The target was the transcription regulator PadR N-terminal domain-containing protein from Bacteroidetes bacterium CG12_big_fil_rev_8_21_14_0_65_60_17.

Target sequence: MSTKSLTGASITAVILSILQNGDSYGYDIISQVRERSGSQIEWKAGSLYPVMHRMQTNGWIEDYWLEPEGERRRRYYRITEKGRTALAQERQKWMMFHNILVGLWGDTGPVPEAS

Starting nanobody (VHH), numbered sequentially along the chain: QVQLQESGGGLVQPGGSLRLSCAASGSIVRINMVGWYRQAPGKQREPVAISFRNGKRAYAEPVKGRFTISRDNAQNKVYLQMNSLKPEDTAVYYCWLHDGETLRDSWGQGTQVTVSS

Predicted complex (target, then binder):
């Protein structure tokens, strides 16, 4: 994970993408990121919830309470229409950078496949 | 695009039971979330029960232990079994789903549940 240029925006885009596929709660979000990164990214609750709070303040997500079977109640989050708009804009930026990088890597010759 | 139609509402005495049914016009097997919301007079619509694609089910605190959500993927139906009904359960109950492909919600027209002595 990049140190500074991607931290906040990358985290926000990941969270919104997860929630776009379905409402979720903090531990589940952490678990999905860990699983999808092959355990390369392990978010902690102390790092996640401040981001979630800022996203709520921006109106990108909202919360509600449910009790999963056999579990204590959990705060579920869902993406709002503002959140979908923000994600679409961020996705366009990421796709643009991806296309630029792929093009440049091809111009400099063969690049080893990702390890 | 998926259309939802609720049925099974009605008038019931406190402590009674009802089973709500929701028929979907298309396949629900790949739908990420299906569930039930309710809206009492003068209140905001609130979630009651949600069934997630991974098989997990979650309930609002006031109904946990009394209500059970289930799916019938073969018939494209979602059910809400409501037991031990209380006057505060009186509301219009809406079937709802979130379509992971279109990323949009679909809502039924609602069915009235009235719990009174």
């Amino acid at each position: 994970m990049s140190t500074k240029s991607l931290t906040g925006a990358s985290i926000t885009a990941v969270i919104l993408s997860i929630l776009q596929n379905g409402d979720s709660y903090g531990y589940d979000i952490i678990s999905q990121v860990r699983e999808r990164s092959g355990s390369q990214i392990e978010w902690k609750a102390g790092s996640l919830y401040p981001v979630m709070h800022r996203m709520q303040t921006n109106g990108w997500i909202e919360d509600y309470w449910l009790e999963p079977e056999g579990e204590r109640r959990r705060r579920y989050y869902r993406i709002t229409e503002k959140g979908r708009t923000a994600l679409a804009q961020e996705r366009q930026k990421w796709m643009m950078f991806h296309n630029i990088l792929v093009g440049l890597w091809g111009d400099t010759g063969p690049v080893p496949e990702a390890s | 695009q998926v259309q939802l139609q609720e049925s099974g509402g009605g008038l019931v005495q406190p402590g009674g039971s009802l089973r709500l049914s929701c028929a979907a016009s298309g396949s629900i097997v790949r739908i990420n979330m299906v569930g039930w919301y309710r809206q009492a007079p003068g209140k905001q619509r609130e979630p009651v029960a949600i069934s997630f694609r991974n098989g997990k089910r979650a309930y609002a605190e006031p109904v946990k232990g009394r209500f059970t959500i289930s799916r019938d993927n073969a018939q494209n139906k979602v059910y809400l079994q409501m037991n031990s009904l209380k006057p505060e359960d009186t509301a219009v109950y809406y079937c709802w789903l979130h379509d992971g492909e279109t990323l949009r919600d679909s809502w039924g027209q609602g069915t009235q549940v009235t719990v009174s002595s």

Every structure and every effect on binding described here was predicted by computer, and none was measured.

## Design 1: G100S

With G100S, in the binder's CDR3, the modelled interface deteriorated. The glycine had made no consistent contact with the target, yet the serine variant could not be placed reliably. Lost contacts did not explain this, though the loop may have needed a backbone conformation that glycine adopts more easily. The starting sequence remained the working design.

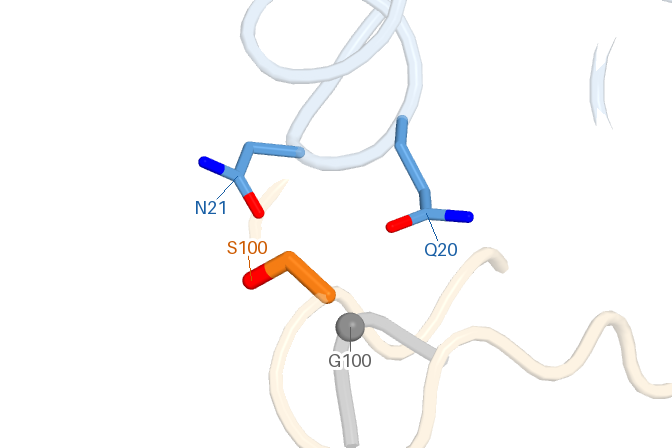
G100S near target Q20 and N21, with the old side chain in gray, the new one in orange and target residues in blue. These views use one predicted model apiece and draw its polar contacts as dashes; only those that persist from model to model count as bonds in the text.

## Design 2: A58H

The CDR2 replacement A58H made the modelled interface deteriorate. The alanine's methyl group had rested against L66 and P68 on a target strand, whereas histidine left the binder's position uncertain. A bulky, polar ring was probably a poor match for that close, nonpolar contact.

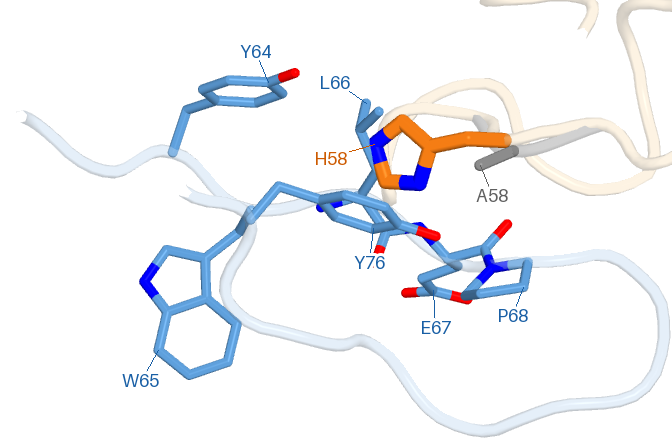
A58H overlaid on the earlier pose, with target residues Y64 to P68 and Y76.

## Design 3: Y59K

The modelled interface deteriorated when Y59K was introduced into CDR2. The tyrosine had hydrogen-bonded to target E67, main chain to main chain, and lain against target E69. Lysine might have seemed a natural partner for two glutamates, but no dependable binding mode emerged. The ring's broad surface may have mattered more than an added charge.

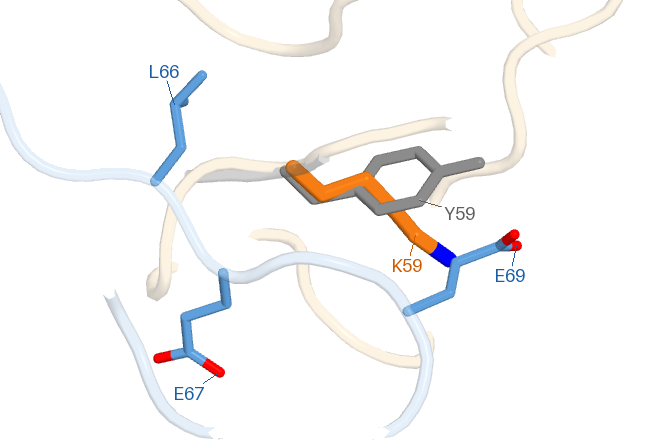
Y59K superposed on the earlier pose, beside target L66, E67 and E69.

## Design 4: N32H

N32H changed CDR1, and the modelled interface deteriorated. The asparagine had formed a hydrogen bond to the backbone of N21, at the end of a target helix. Histidine can form hydrogen bonds too, but its rigid ring presents them at different angles, which might explain why the variant had no clear placement.

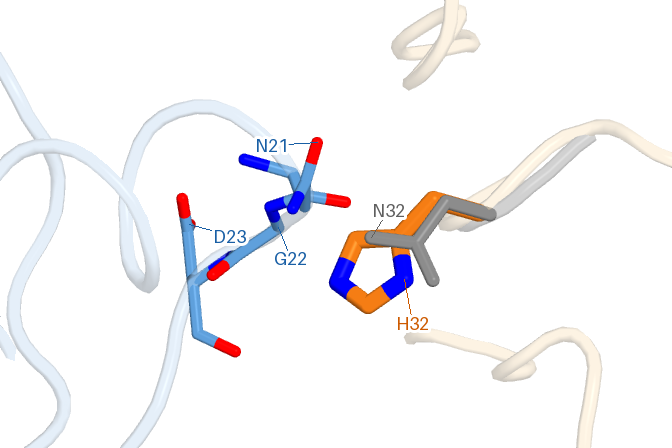
N32H laid over the earlier pose, with target N21, G22 and D23.

## Design 5: F52G/R57K/L103A

Under the combination F52G/R57K/L103A, the modelled interface deteriorated. In CDR2, F52 had lain against target Y76, while R57 had engaged target E69 through backbone pairing, side-chain packing and a salt bridge. In CDR3, L103 had leaned on target Q20. The replacements kept a positive charge but removed considerable nonpolar surface. The resulting complex was uncertain, and no single replacement could be blamed.

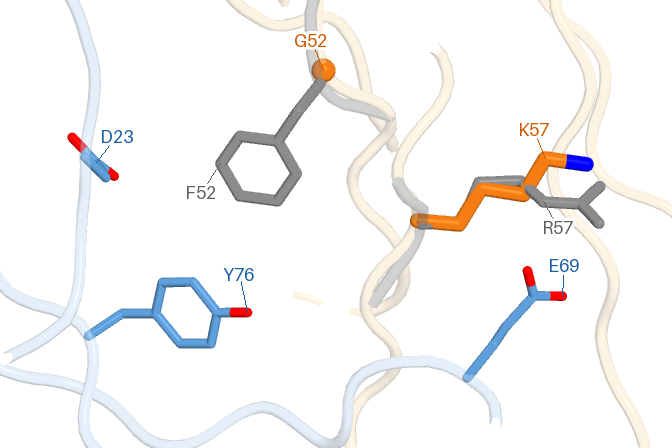
R57K and F52G on the earlier pose, with target D23, E69 and Y76.

## Design 6: A58I

A58I also caused the modelled interface to deteriorate. Isoleucine was chemically suited to target L66 and P68, the alanine's partners, but it yielded no trustworthy arrangement. Together with the histidine result, this suggested a limit on size. Binder residue 58 lay between two residues that paired with the target backbone, where extra bulk could have held the chains apart.

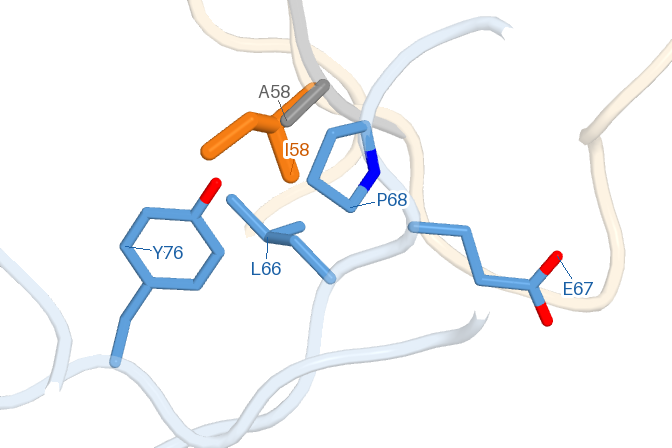
A58I overlaid on the earlier pose, among target L66, E67, P68 and Y76.

## Design 7: F52L/Y59R/L103N

The modelled interface deteriorated with F52L/Y59R/L103N. The binder gave up the aromatic rings that had met target Y76 and E69, and the leucine beside target Q20 became polar. No new contacts could be assigned with confidence. The result was compatible with a need for rings in CDR2, although the three effects could not be separated.

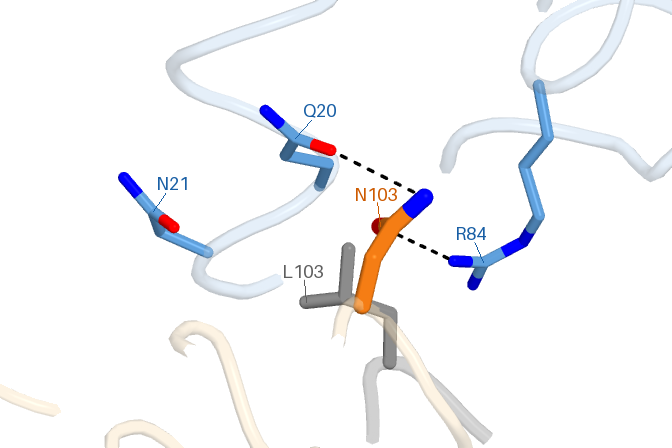
L103N with target Q20, N21 and R84.

## Design 8: R57T

On making R57T, the modelled interface deteriorated. Threonine could in principle have kept the backbone hydrogen bond to target E69, but it had neither arginine's charge for the salt bridge nor its length for packing. The binder's placement became doubtful, suggesting that the side chain contributed beyond the backbone pairing.

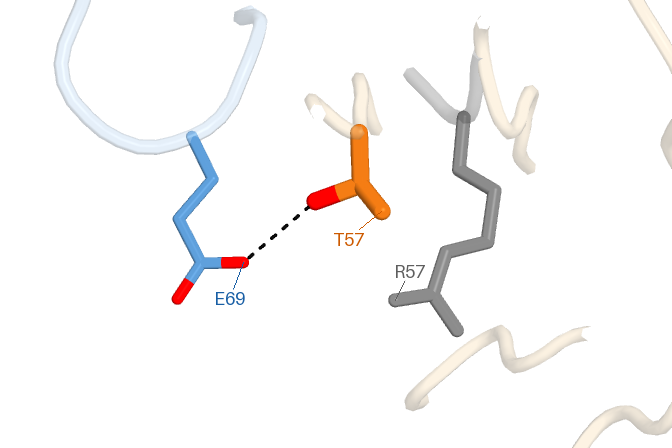
R57T beside target E69.

## Design 9: F52T/A58I/L103D

F52T/A58I/L103D led the modelled interface to deteriorate, leaving no well-defined complex. It altered the binder's contacts with target Y76, with L66 and P68, and with Q20, respectively. Since A58I had already been unfavorable alone, little could be learned about the threonine or the aspartate.

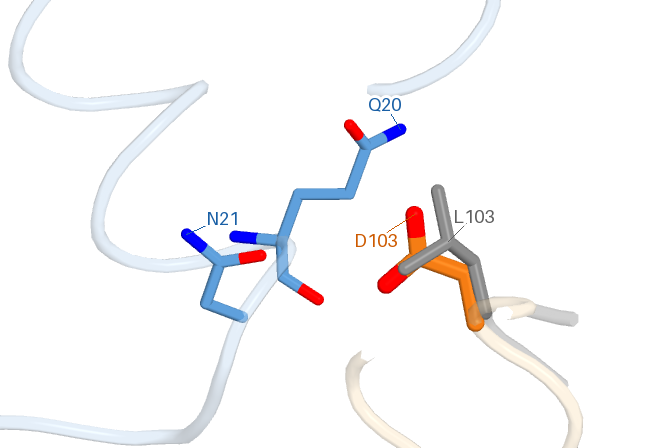
L103D superposed on the earlier pose, near target Q20 and N21.

## Design 10: N32L

With N32L, the modelled interface deteriorated. Leucine is close to asparagine in size, but its side chain could not supply the hydrogen bond to the backbone of target N21, and the variant found no convincing fit. This polar edge of the site may have suited an amide better than a hydrocarbon or a ring.

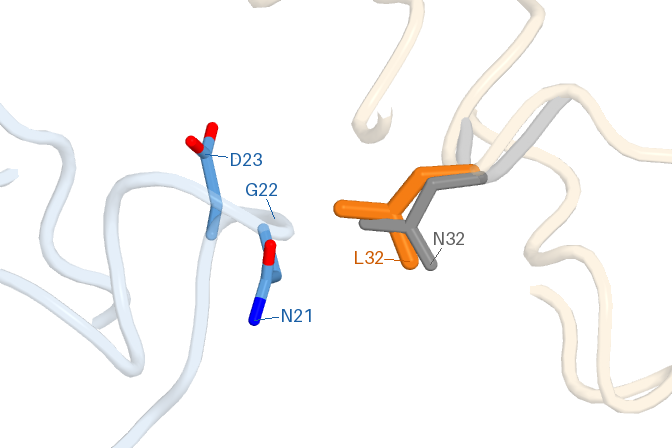
N32L laid over the earlier pose, facing target N21, G22 and D23.

## Design 11: Y59I

Y59I resulted in a modelled interface that deteriorated. Isoleucine generally favors strands and might have supported the backbone pairing with target E67, but the binding mode was left unresolved. Neither a charged nor a branched nonpolar side chain had substituted for tyrosine, pointing again to its flat ring against target E69.

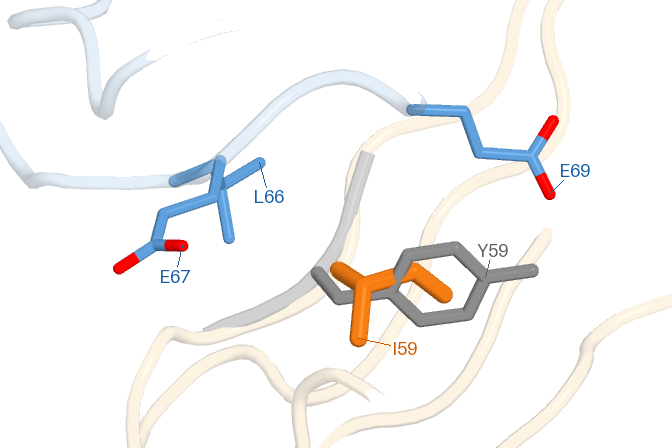
Y59I on the earlier pose, with target L66, E67 and E69.

## Design 12: L103I

The modelled interface deteriorated after L103I. The leucine had rested on target Q20, and its isomer gave no reliable complex. Isoleucine branches right next to the main chain, so it may have crowded or constrained this part of CDR3.

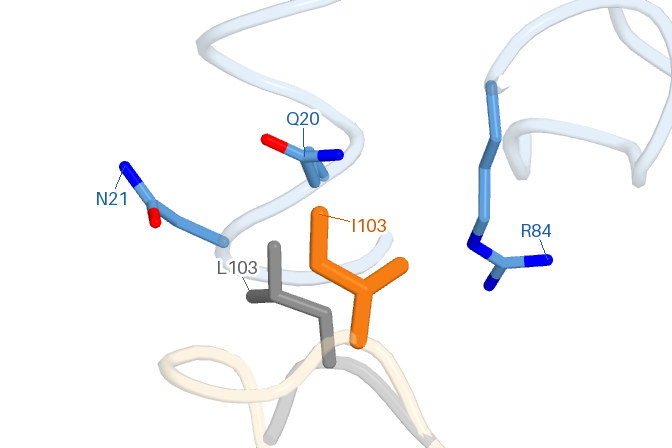
L103I overlaid on the earlier pose, near target Q20, N21 and R84.

## Design 13: R57H

R57H made the modelled interface deteriorate, and the binder's orientation became uncertain. Histidine is shorter than arginine and mostly uncharged at neutral pH, so, like threonine, it was unlikely to reproduce the salt bridge to target E69. The starting sequence was still the working design.

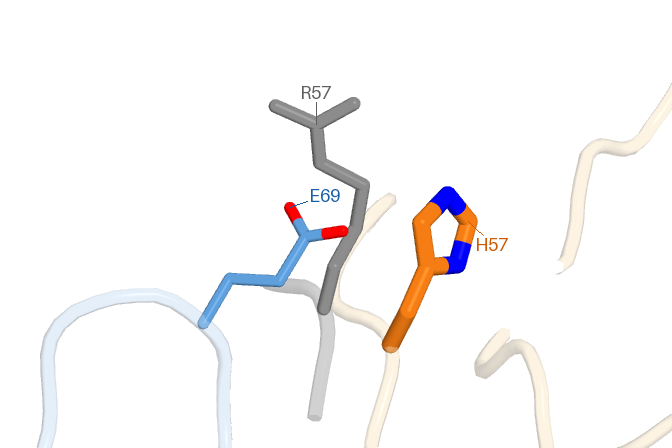
R57H next to target E69.

## Design 14: L103G

With L103G, the modelled interface improved greatly. The leucine's packing against target Q20 disappeared, and the glycine backbone formed a hydrogen bond with R84, on a target helix. Elsewhere, binder P47 lost contact with target L66. Removing the side chain probably let the CDR3 main chain approach or turn toward the arginine, which would also fit the result with isoleucine. This became the working design.

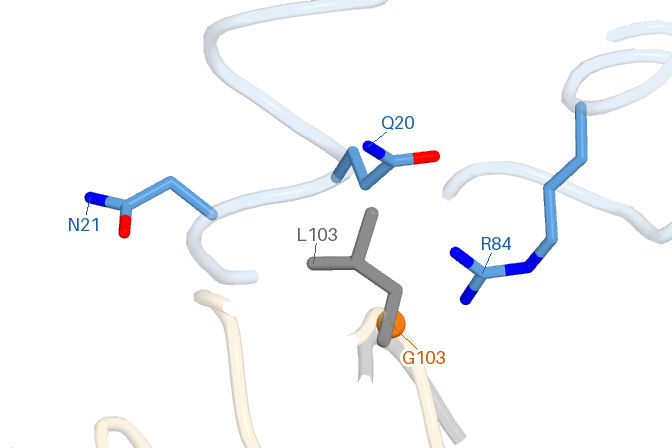
L103G with target Q20, N21 and R84.

## Design 15: G100S

When G100S was made in the new working design, the modelled interface deteriorated sharply. The glycine had only grazed target Q20 and N21, yet serine again left the complex poorly defined. The same direction in two backgrounds strengthened the inference that CDR3 needed glycine's flexibility or small size here. The replacement was dropped.

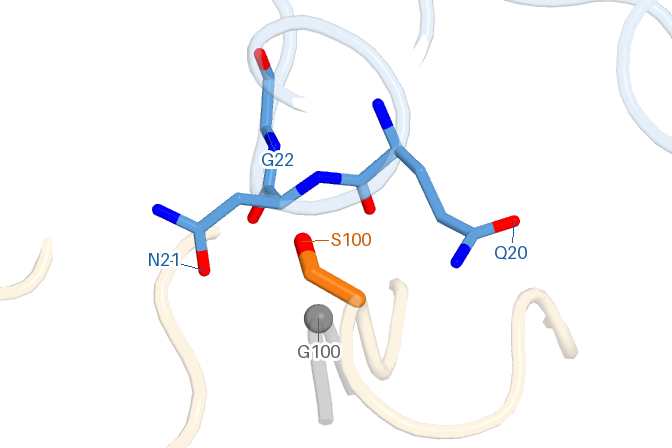
G100S superposed on the earlier pose, beside target Q20, N21 and G22.

## Design 16: R57W

The modelled interface deteriorated with R57W. Tryptophan retained the backbone hydrogen bond to target E69 but lost the arginine's salt bridge and packing. Binder P47 and F52 gained contact with target L66, and binder K56 formed a salt bridge with target E71, but these evidently did not compensate. As with threonine and histidine, the loss of a long, positive side chain was the likely cost, and arginine stayed.

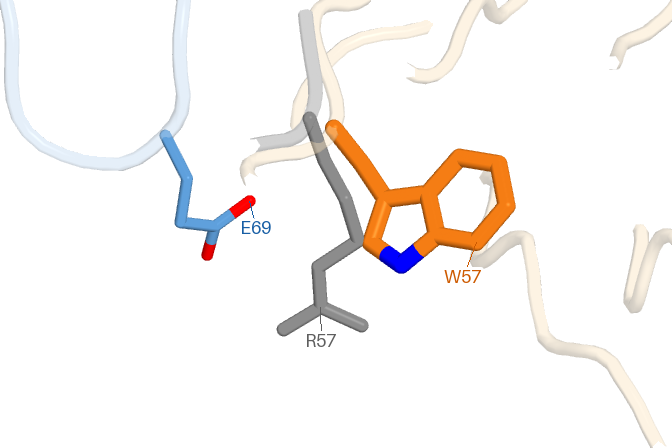
R57W alongside target E69.

## Design 17: M33L

M33L, in CDR1, improved the modelled interface. Leucine lay against the target's loop residues G22 and D23 just as methionine had, so the local contacts did not explain the gain. Farther away, binder D105 formed a salt bridge with target R78, binder Y37 lost its hydrogen bond to that arginine, and binder P47 returned to target L66. The shorter side chain may have let the binder settle differently. M33L was carried into the working design.

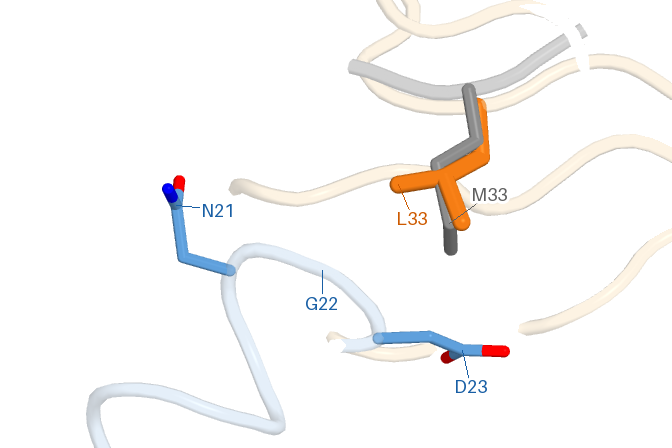
M33L with target N21, G22 and D23.

## Design 18: N32Q/L33Q/W96D

With N32Q/L33Q/W96D, the modelled interface improved substantially. Binder N32 had by then been hydrogen-bonding to both the backbone and the side chain of target N21, whereas Q32 had no persistent partner. Binder Q33 still packed against target D23, though no longer G22, and added hydrogen bonds to the aspartate's backbone and side chain. At the base of CDR3, W96 had only brushed target D23 and R78, and D96 remained at the fringe of R78.

Elsewhere, binder Y37 recovered its hydrogen bond to target R78, and the backbone of binder E101 gained one to target Q20. An amide facing the polar D23 loop and an acid near an arginine were both chemically plausible gains, but no replacement could be credited individually. All three entered the working design.

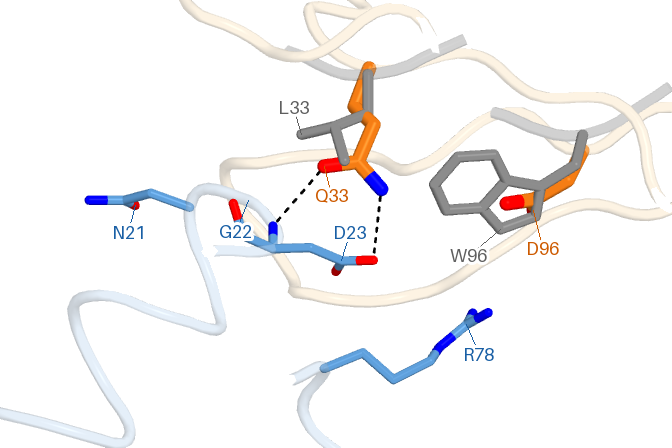
L33Q and W96D with target N21, G22, D23 and R78.

## Design 19: Q33N

Q33N caused the modelled interface to deteriorate, although asparagine kept the same kinds of contact with target D23. Binder Q32 came to rest on target N21 and G22, and binder D96 formed a salt bridge with target R78. However, the binder lost K56's salt bridge to target E71, A58's contact with target P68 and H98's hydrogen bond to the backbone of target Q20. The shorter amide may have drawn CDR1 inward to reach D23, at the expense of the other loops. Glutamine was retained.

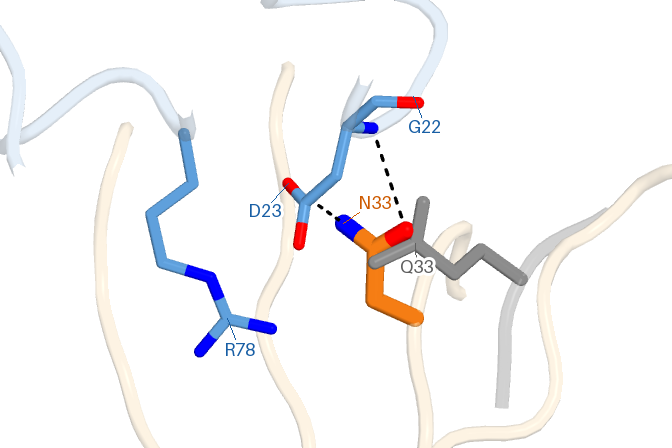
Q33N with target G22, D23 and R78.

## The resulting nanobody

Design 18 was the best overall. It carried N32Q/M33Q/W96D/L103G relative to the start, and its modelled interface was greatly improved and confidently predicted.

Final sequence: QVQLQESGGGLVQPGGSLRLSCAASGSIVRIQQVGWYRQAPGKQREPVAISFRNGKRAYAEPVKGRFTISRDNAQNKVYLQMNSLKPEDTAVYYCDLHDGETGRDSWGQGTQVTVSS

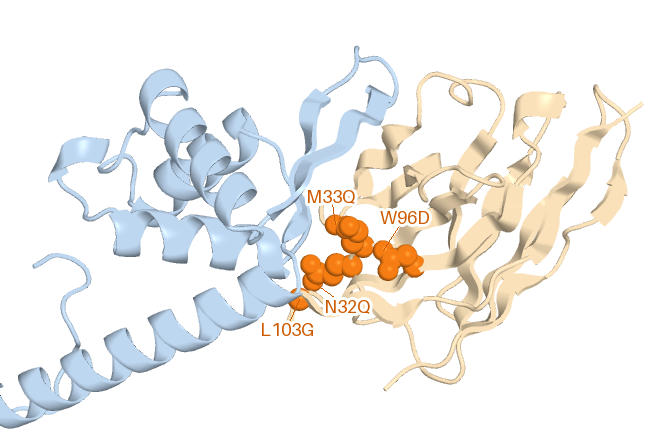
The final complex, with the target in pale blue, the binder in pale orange and side chains changed from the start as orange spheres.

## What the target wanted

Along the target's L66 to E69 stretch, the predictions favored backbone pairing through binder positions 57 and 59, with arginine at 57, a small alanine at 58 and tyrosine at 59. Neutral residues at 57, bulk at 58, and lysine or isoleucine at 59 were disfavored. Binder K56 and K64 complemented the target's E71 and E67, while binder P47 and I50 covered target Y64 and L66, though none of these was varied. Binder F52 met target D23 and Y76, but was only replaced in combinations.

Around target Q20 to D23, R78 and R84, the predictions favored polar contacts and a lean CDR3. Glycine was preferred to serine at binder position 100, and to leucine or isoleucine at 103, where the backbone reached target R84. Binder H98 and E101 hydrogen-bonded to target Q20, and binder Y37 and D105 held target R78. At binder position 33, glutamine was preferred to the shorter asparagine for meeting target D23. Histidine and leucine were disfavored at 32, while Q32 and D96 were supported only in combination with Q33.